# Mutating a minibinder against the copper chaperone PCu(A)C

The binder covers a stretch of strands and loops on PCu(A)C, a copper chaperone from Pseudomonadota. Methionines make much of this surface hydrophobic, while a histidine, a tyrosine and an arginine offer polar partners. Every structure and binding outcome here is a computer prediction, not a measurement.

Target sequence, possibly one domain of the protein: MKTKTILTAAALALASALTHAHSFKVGDIDIGHPYARATGPGQPTGGGYLKLENKGRDDRLVSARAAVSASVELHSMTMEGDVMRMRQVEGVALPAGQTVELKPGGYHIMFVGLKAPLKDGDKFPMTLKFEKAGEVEVTVNVEAPKAGAAAEHKH

Starting binder, 63 residues: MSQPEAFWEFLEENAPELAARLRETLPGGSPQELLFEAYERDPRRFQRLWDEGMAQLRREAAQ

A model of the two together, with the target as the first chain:
């Protein structure tokens, strides 16, 4: 006589971990296209980018973490007239109803102390923490930087 | 000349291998775009070069 046990709880846990391939959500914040740029030889730091559409009340991205690096930092680049300023920030404000883009040349994520190179086509989890909406895990896609003419062709 | 343009010239003279790699990564990139890439690649090295370059530019402006 054999006994068979069906594990329904594992299916529910797996379903709660599933996310869309290119977008994620926490509370009223939509998170679009999290990506990182592939790193070159000897590069200790990588950059990460995404779009935050805040359909809710005022919030703030306060931190991130990922196993690919020793730490994850939030950074800003701004131009004030002719003066370029680049610095770490304690958070990224998300005003109610607004979209904030983390992009090259603006707010961005830094993976500091990379444990291995980020290779084009890699994927890795990153947890974002919002002051009000809480934590969410997203999948970051590693993409080649636009190097040389053959690296890209949009139109 | 803007600060990014002046610093890019400093970088070409003082870290030509880095300047060459940045141009390869972002062909046709402006000085501002190339410097962002330099910062993202290695912010500690960038900060050292930045401090040196800004000090040199201030010395040159004072004669």
């Amino acid at each position: 006589m054999k006994t068979k046990t069906i594990l329904t709880a594992a299916a529910l846990a797996l379903a709660s971990a599933l996310t869309h391939a290119h977008s994620f959500k926490v509370g009223d914040i939509d998170i679009g296209h999290p990506y990182a740029r592939a790193t070159g030889p000897g590069q200790p730091t990588g950059g990460g980018y995404l779009k935050l559409e805040n359909k809710g009340r005022d919030d703030r991205l306060v931190s991130a973490r990922a196993a690919v690096s020793a730490s994850v930092e939030l950074h800003s680049m701004t131009m004030e007239g002719d003066v370029m300023r680049m610095r770490q920030v304690e958070g990224v404000a998300l005003p109610a109803g607004q979209t904030v883009e983390l992009k090259p040349g603006g707010y961005h994520i830094m993976f500091v102390g990379l444990k291995a190179p980020l290779k084009d086509g890699d994927k890795f989890p990153m947890t974002l923490k919002f002051e009000k909406a809480g934590e969410v895990e997203v999948t970051v896609n590693v993409e080649a930087p636009k190097a040389g003419a053959a690296a890209e062709h949009k139109h | 000349m803007s600060q990014p343009e002046a610093f890019w010239e400093f970088l070409e003279e003082n870290a030509p291998e880095l300047a060459a790699r940045l141009r390869e990564t972002l062909p046709g990139g402006s000085p501002q775009e190339l410097l962002f890439e330099a910062y993202e690649r290695d912010p500690r090295r960038f900060q050292r070069l930045w401090d040196e370059g800004m000090a040199q530019l201030r010395r040159e402006a004072a004669q």

The binder's third helix supplies much of the interface, with support from its N-terminus and its second and fourth helices. Each mutant is compared with the reference, meaning the best design so far, initially the starting binder. Residues belong to the binder unless marked as the target's.

## Mutant 1

Swapping proline 27 to alanine and glutamate 40 to alanine yields a binder predicted to grip less firmly than the reference. Pro27, in a loop, only grazes target Ala147. Glu40, on helix 3, forms a salt bridge with target Arg37, hydrogen-bonds to target Tyr49 and lies against target Gly47. Alanine may leave that space underfilled, but the mutant cannot be placed reliably, and either swap could be responsible.

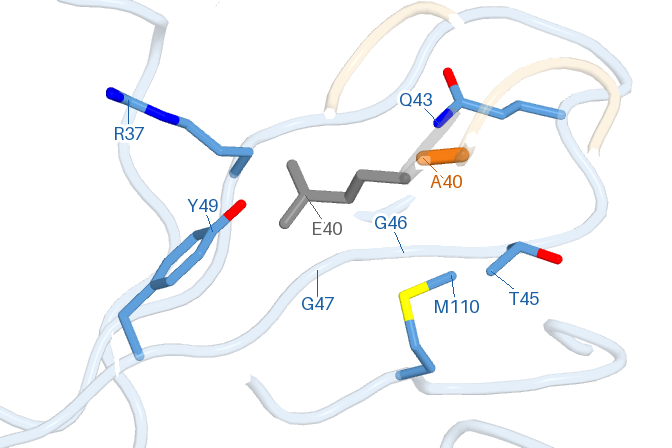
Glutamate 40 to alanine, with the old side chain gray, the new one orange, and target residues including Arg37, Gly47 and Tyr49 blue. In every panel, a dashed line is a polar contact in that particular model; the discussion ignores those that don't recur across predictions.

## Mutant 2

With serine 2 to alanine and leucine 26 to arginine in place, the binder is predicted to underperform the reference. Ser2 rests against target Asp82, while loop residue Leu26 brushes target Arg37 and Lys146. An arginine near those positive side chains could be repelled, although no dependable model of the complex confirms this, and the serine swap may contribute.

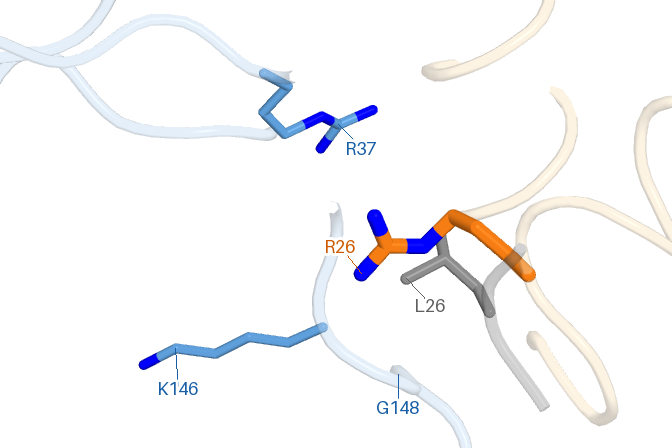
Leucine 26 to arginine, beside target Arg37, Lys146 and Gly148.

## Mutant 3

If tyrosine 39 to methionine is tested, it is expected to come out behind the reference. From helix 3, Tyr39 hydrogen-bonds to target His75 and sits against target Met86 and Met110. The mutant's placement is uncertain, but methionine has neither ring nor hydroxyl, so hydrophobic character alone seems insufficient here.

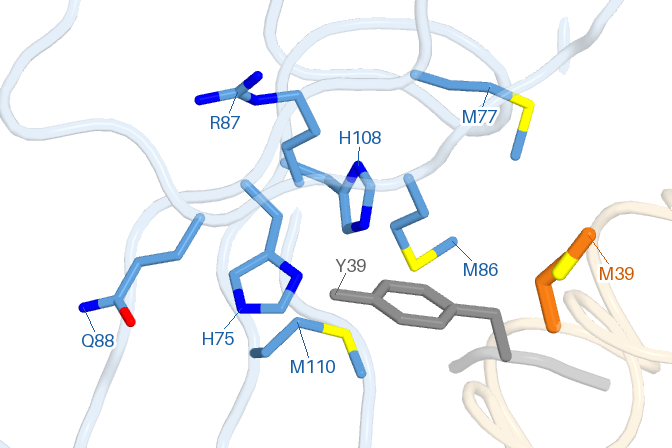
Tyrosine 39 to methionine, with target His75, Met86 and Met110 among the surrounding residues.

## Mutant 4

Glutamine 3 to histidine plus proline 27 to threonine, versus the reference: predicted binding is worse. Gln3, on helix 1, contacts target Val83 and hydrogen-bonds to the backbone of target Met84. A rigid histidine ring may not reproduce that bond. With the loop proline also replaced and no trustworthy pose, the cause stays open.

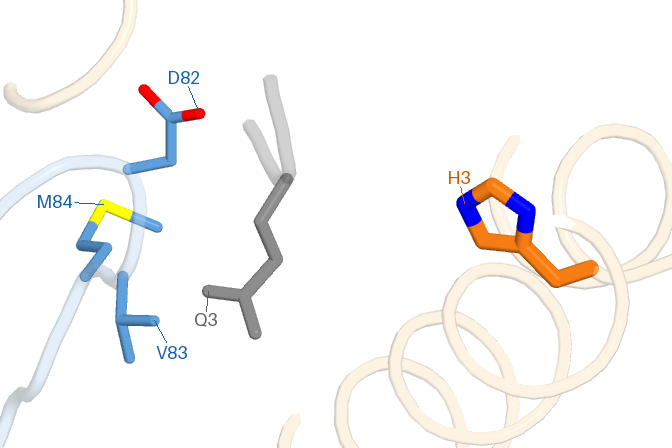
Glutamine 3 to histidine, laid onto the reference pose beside target Asp82, Val83 and Met84.

## Mutant 5

Swapping glutamate 40 to methionine yields a binder predicted to hold about as firmly as the reference. The links to target Arg37, Gly47 and Tyr49 disappear. Instead, Met40 lies against target Gly46 and Met110, and Leu26 picks up target Ala147. Packing by a long, flexible side chain apparently offsets the lost polar bonds. The reference keeps glutamate.

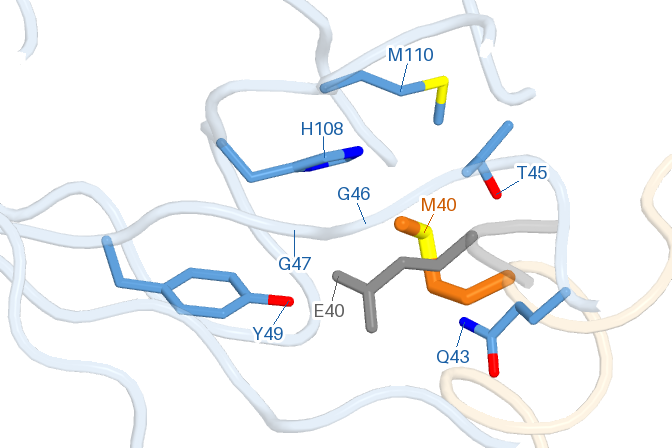
Glutamate 40 to methionine, near target Gly46, Tyr49 and Met110.

## Mutant 6

With proline 27 to leucine and phenylalanine 36 to tryptophan in place, modelled binding falls short of the reference. Phe36, on helix 3, nestles among target Met77, Pro104, Gly105 and His108. Tryptophan may be too large for that site, but the mutant has no well-defined binding mode, and losing the proline could also matter.

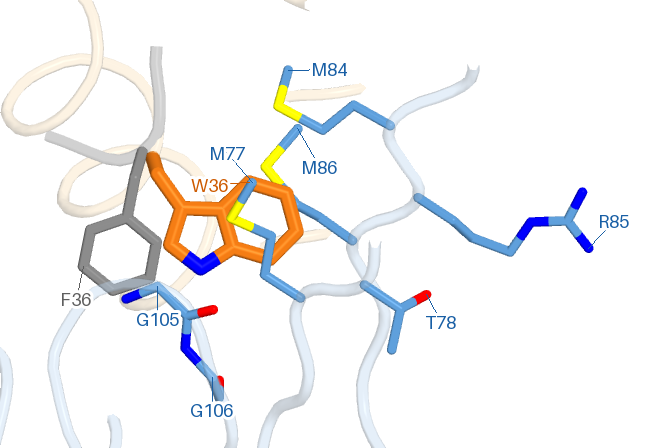
Phenylalanine 36 to tryptophan, overlaid on the reference pose near target Met77, Met84, Met86 and Gly105.

## Mutant 7

If serine 2 to histidine and phenylalanine 46 to tryptophan are tested together, they are expected to trail the reference. Ser2 touches target Asp82, and Phe46, on helix 4, leans on target Met86. Both swaps add bulk at existing contacts, so crowding is plausible, though the new contacts cannot be established.

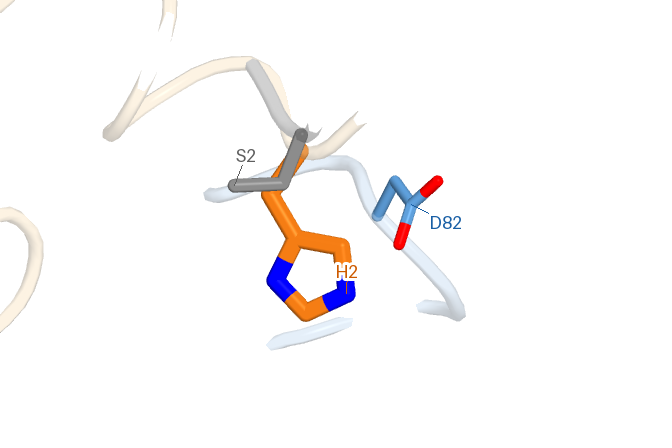
Serine 2 to histidine, laid onto the reference pose beside target Asp82.

## Mutant 8

Threonine 25 to phenylalanine plus aspartate 42 to methionine, versus the reference: computed binding is weaker. Thr25, on helix 2, meets target Pro145, while Asp42 meets target Pro44. Aspartate just before a helix often caps it, so methionine might unsettle the start of helix 4. Without a reliable pose or separate swaps, this remains a guess.

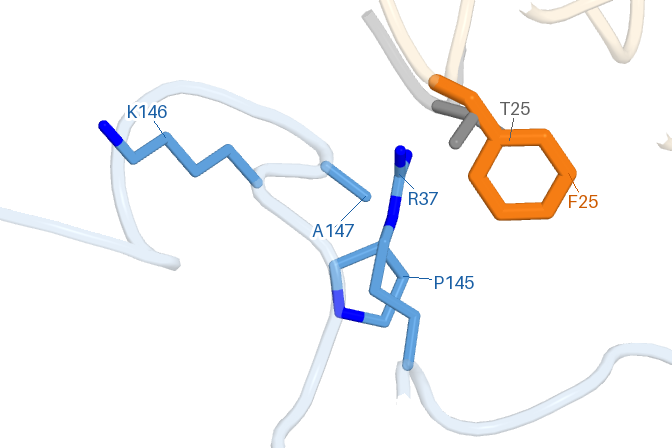
Threonine 25 to phenylalanine, overlaid on the reference pose near target Arg37, Pro145, Lys146 and Ala147.

## Mutant 9

Swapping leucine 35 to valine yields a binder predicted to grip far more firmly than the reference. This helix 3 position touches target Met84 both before and after, so the contacts do not explain the large gain. Perhaps the shorter side chain keeps the hydrophobic contact while letting the helix seat more comfortably. Val35 is carried forward in the new reference.

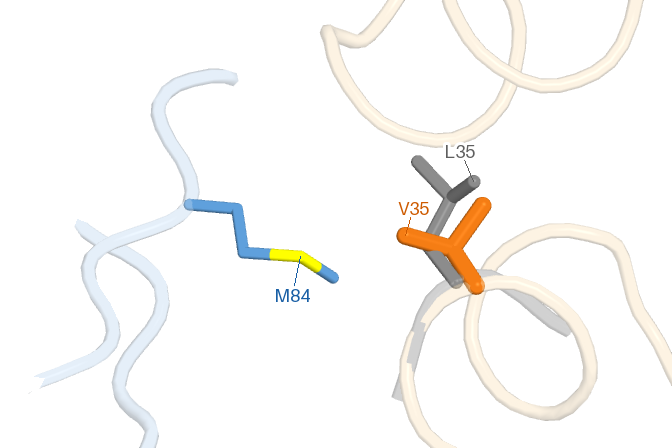
Leucine 35 to valine, beside target Met84.

## Mutant 10

With proline 31 to leucine and glutamate 37 to leucine in place, the binder is predicted to outbind the reference. Both lie on helix 3. Position 31 has no lasting target contact in either form, and position 37 trades its salt bridge with target Arg37 for a glancing touch.

Elsewhere, Phe36 gains target Tyr49, and Glu40 and Arg41 gain backbone hydrogen bonds to target Thr45. Thr25 loses target Pro145, and Gln32 loses target Met77. This suggests that the helix settles differently, though neither swap can take the credit alone. Both enter the reference.

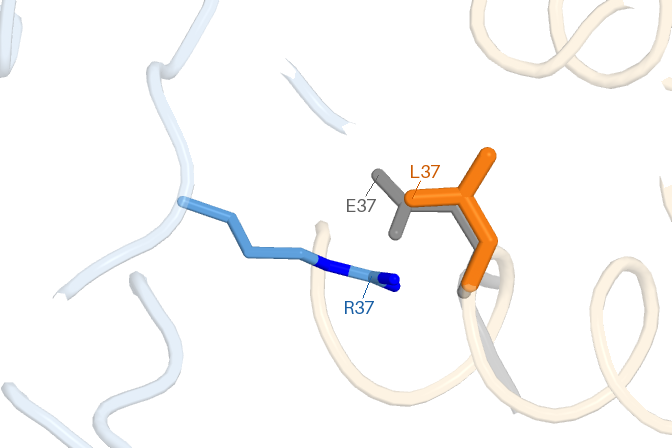
Glutamate 37 to leucine, beside target Arg37.

## Mutant 11

If glycine 53 to alanine is tested, it is expected to come out about level with the reference. Neither residue engages the target steadily from this spot on helix 4. Alanine generally favors helices, and Thr25 regains target Pro145, but no clear benefit follows. Gly53 stays.

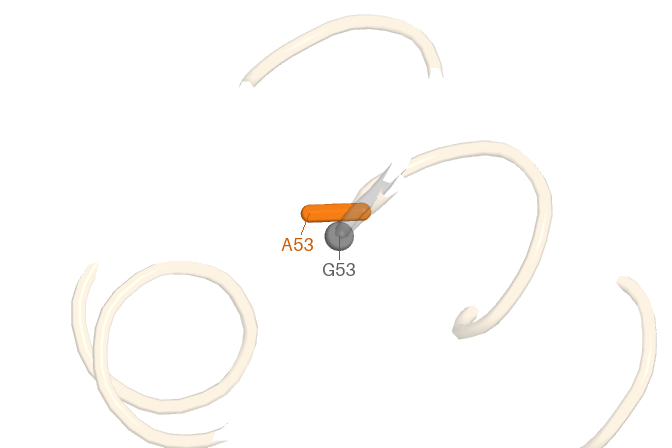
Glycine 53 to alanine, with no target residue close enough to draw.

## Mutant 12

Glutamine 32 to glutamate plus arginine 41 to isoleucine, versus the reference: predicted binding is worse. On helix 3, position 32 loses its faint touch on target Met79, while Ile41 preserves the contact with target Gln43 and the backbone bond to target Thr45. Tyr39 gains target Met77, but Ser2 and Gln3 lose their links to target Asp82, and Pro4 leaves target Met79. The loosened N-terminus may explain the decline, whichever swap causes it.

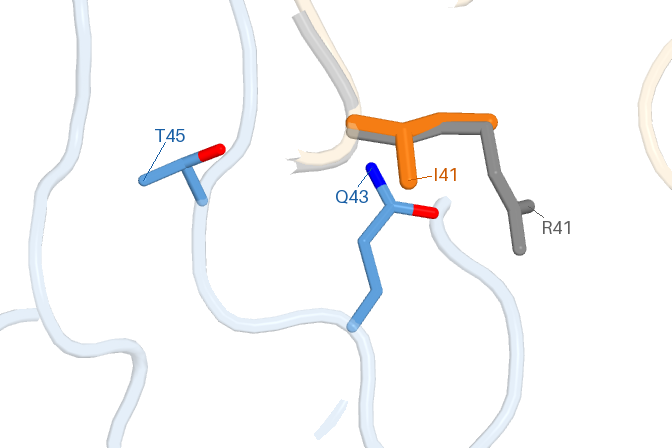
Arginine 41 to isoleucine, beside target Gln43 and Thr45.

## Mutant 13

Swapping glycine 29 to alanine and arginine 45 to glutamate yields a binder predicted to hold more firmly than the reference. Neither original residue contacts the target consistently. Ala29 now skims target Ala147 from its loop, while Glu45, on helix 4, still has no steady partner there. Thr25 recovers target Pro145, and Gln32 gains target Met84. A stiffer loop or altered surface charge could help indirectly, but the effects cannot be separated. Both swaps join the reference.

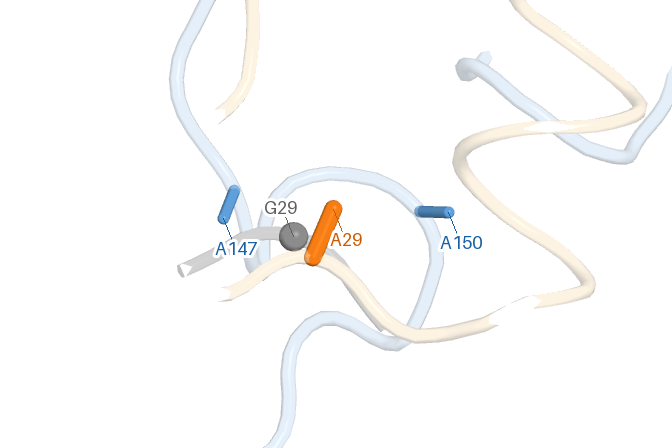
Glycine 29 to alanine, near target Ala147 and Ala150.

## Mutant 14

With tyrosine 39 to methionine and glutamate 40 to leucine in place, modelled binding drops far below the reference. No convincing pose emerges. The new side chains cannot supply the polar bonds to target His75, Arg37 and Tyr49. Met39 is already unfavorable alone in mutant 3, and branched leucine may lack the reach for the alternative packing seen with Met40.

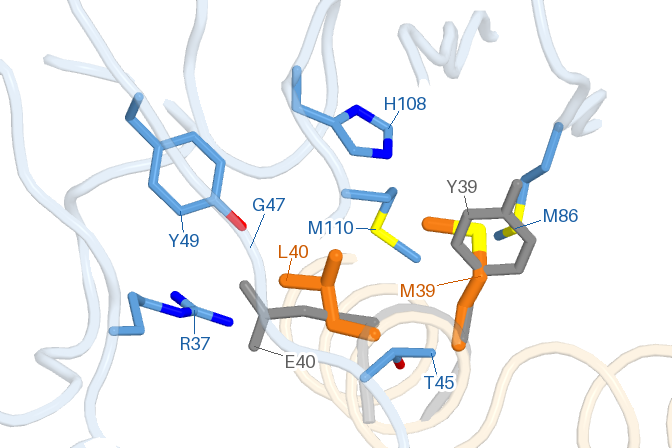
Tyrosine 39 to methionine and glutamate 40 to leucine, laid onto the reference pose near target Arg37, Tyr49, Met86 and Met110.

## Mutant 15

If glutamate 40 to tryptophan is tested, it is expected to finish far behind the reference. Glu40 lies close along target Thr45 and Gly47 while bonding to target Arg37 and Tyr49. The mutant cannot be positioned with confidence. Since the starting design tolerates methionine here, tryptophan's rigid bulk seems a likelier cause than lost charge alone.

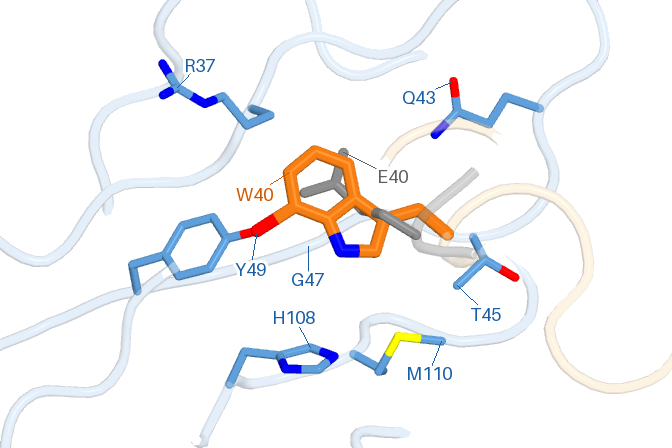
Glutamate 40 to tryptophan, among target Arg37, Thr45, Gly47 and Tyr49.

## Mutant 16

Leucine 26 to serine plus glutamate 33 to leucine, versus the reference: computed binding is far worse. Leu26 rests on target Pro145 and Lys146, whereas serine merely brushes target Arg37. Glu33, on helix 3, contacts target Ala147 and hydrogen-bonds to the backbone of target Gly148, whereas leucine only grazes target Pro104. Thr25 also loses target Pro145. Together the swaps appear to release the target's C-terminal loop, a loss that closer packing of binder Leu37 on target Arg37 does not repay.

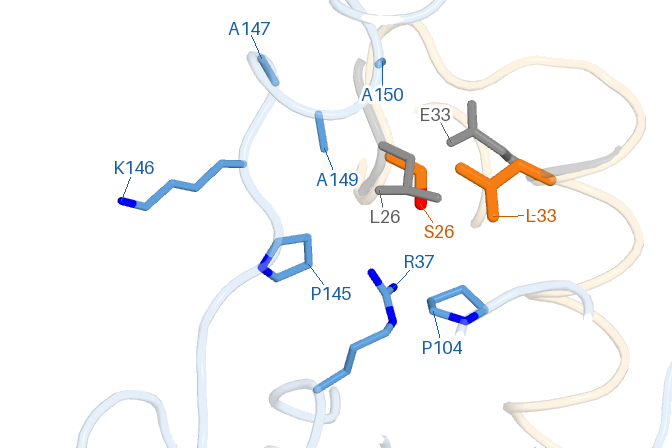
Leucine 26 to serine and glutamate 33 to leucine, near target Arg37, Pro104, Pro145, Lys146 and Ala147.

## Mutant 17

Swapping phenylalanine 36 to glutamine and phenylalanine 46 to tyrosine yields a binder predicted to grip far less firmly than the reference. Polar glutamine probably replaces the ring poorly among target Tyr49, Met77, Pro104, Gly105 and His108. Tyrosine also adds a hydroxyl to the ring that meets target Met86. The bound arrangement is unresolved, so neither swap takes sole blame.

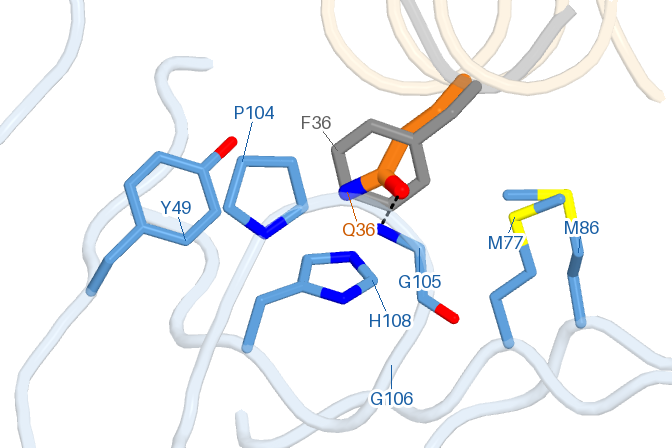
Phenylalanine 36 to glutamine, among target Tyr49, Met77, Pro104, Gly105 and His108.

## Mutant 18

With leucine 37 to isoleucine and glutamate 40 to glutamine in place, the binder is predicted to underperform the reference by a wide margin. Leu37 has only a slight contact with target Arg37, but isoleucine branches nearer the backbone and could disturb helix 3. Glutamine gives up Glu40's salt bridge to that arginine without offering methionine's hydrophobic packing. Both explanations are tentative, as no reliable pose is available.

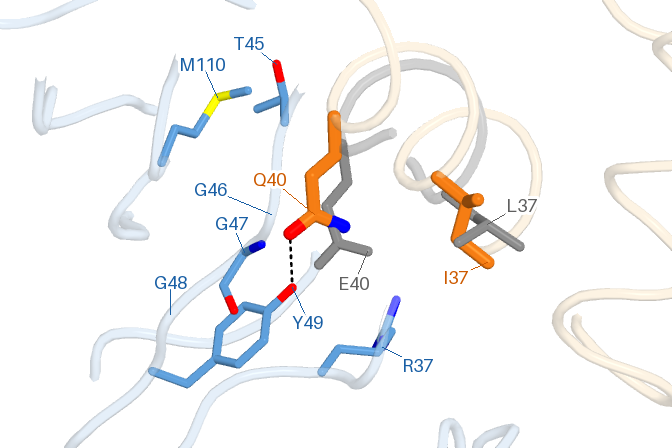
Leucine 37 to isoleucine and glutamate 40 to glutamine, near target Arg37, Thr45, Gly47 and Tyr49.

## The resulting design

Mutant 13 is the best overall, with far better predicted binding than the start and a confidently modelled interface. It carries Ala29, Leu31, Val35, Leu37 and Glu45.

Final sequence: MSQPEAFWEFLEENAPELAARLRETLPGASLQELVFLAYERDPREFQRLWDEGMAQLRREAAQ

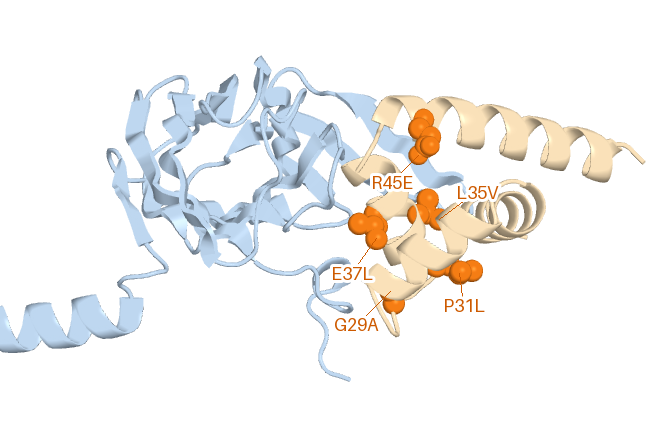
The whole final complex, with the target pale blue, the binder pale orange, and side chains that differ from the start as orange spheres.

## What this target wants from a binder

The predictions favor a helix that fits closely against the target's methionine-rich surface. At position 35, facing target Met84, compact valine is strongly preferred to leucine. Position 39 favors tyrosine, whose ring meets target Met86 and Met110 and whose hydroxyl can reach target His75. Position 40 suits glutamate, which links target Arg37 and Tyr49. Flexible methionine matches it in the starting design, but bulky tryptophan is best avoided.

Evidence from paired swaps is less specific. It favors keeping phenylalanine at 36 and 46 over larger or more polar replacements, and argues for caution with alanine, leucine or glutamine at 40. It also supports preserving both edges of the interface: hydrophobic Leu26 and hydrogen-bonding Glu33 on the target's C-terminal loop, and Ser2, Gln3 and Pro4 around target Met79 to Met84.

Finally, the predictions favor Leu31 with Leu37, and Ala29 with Glu45. These residues make little direct contact with the target, so their likely role is to help position the side chains that carry the interface.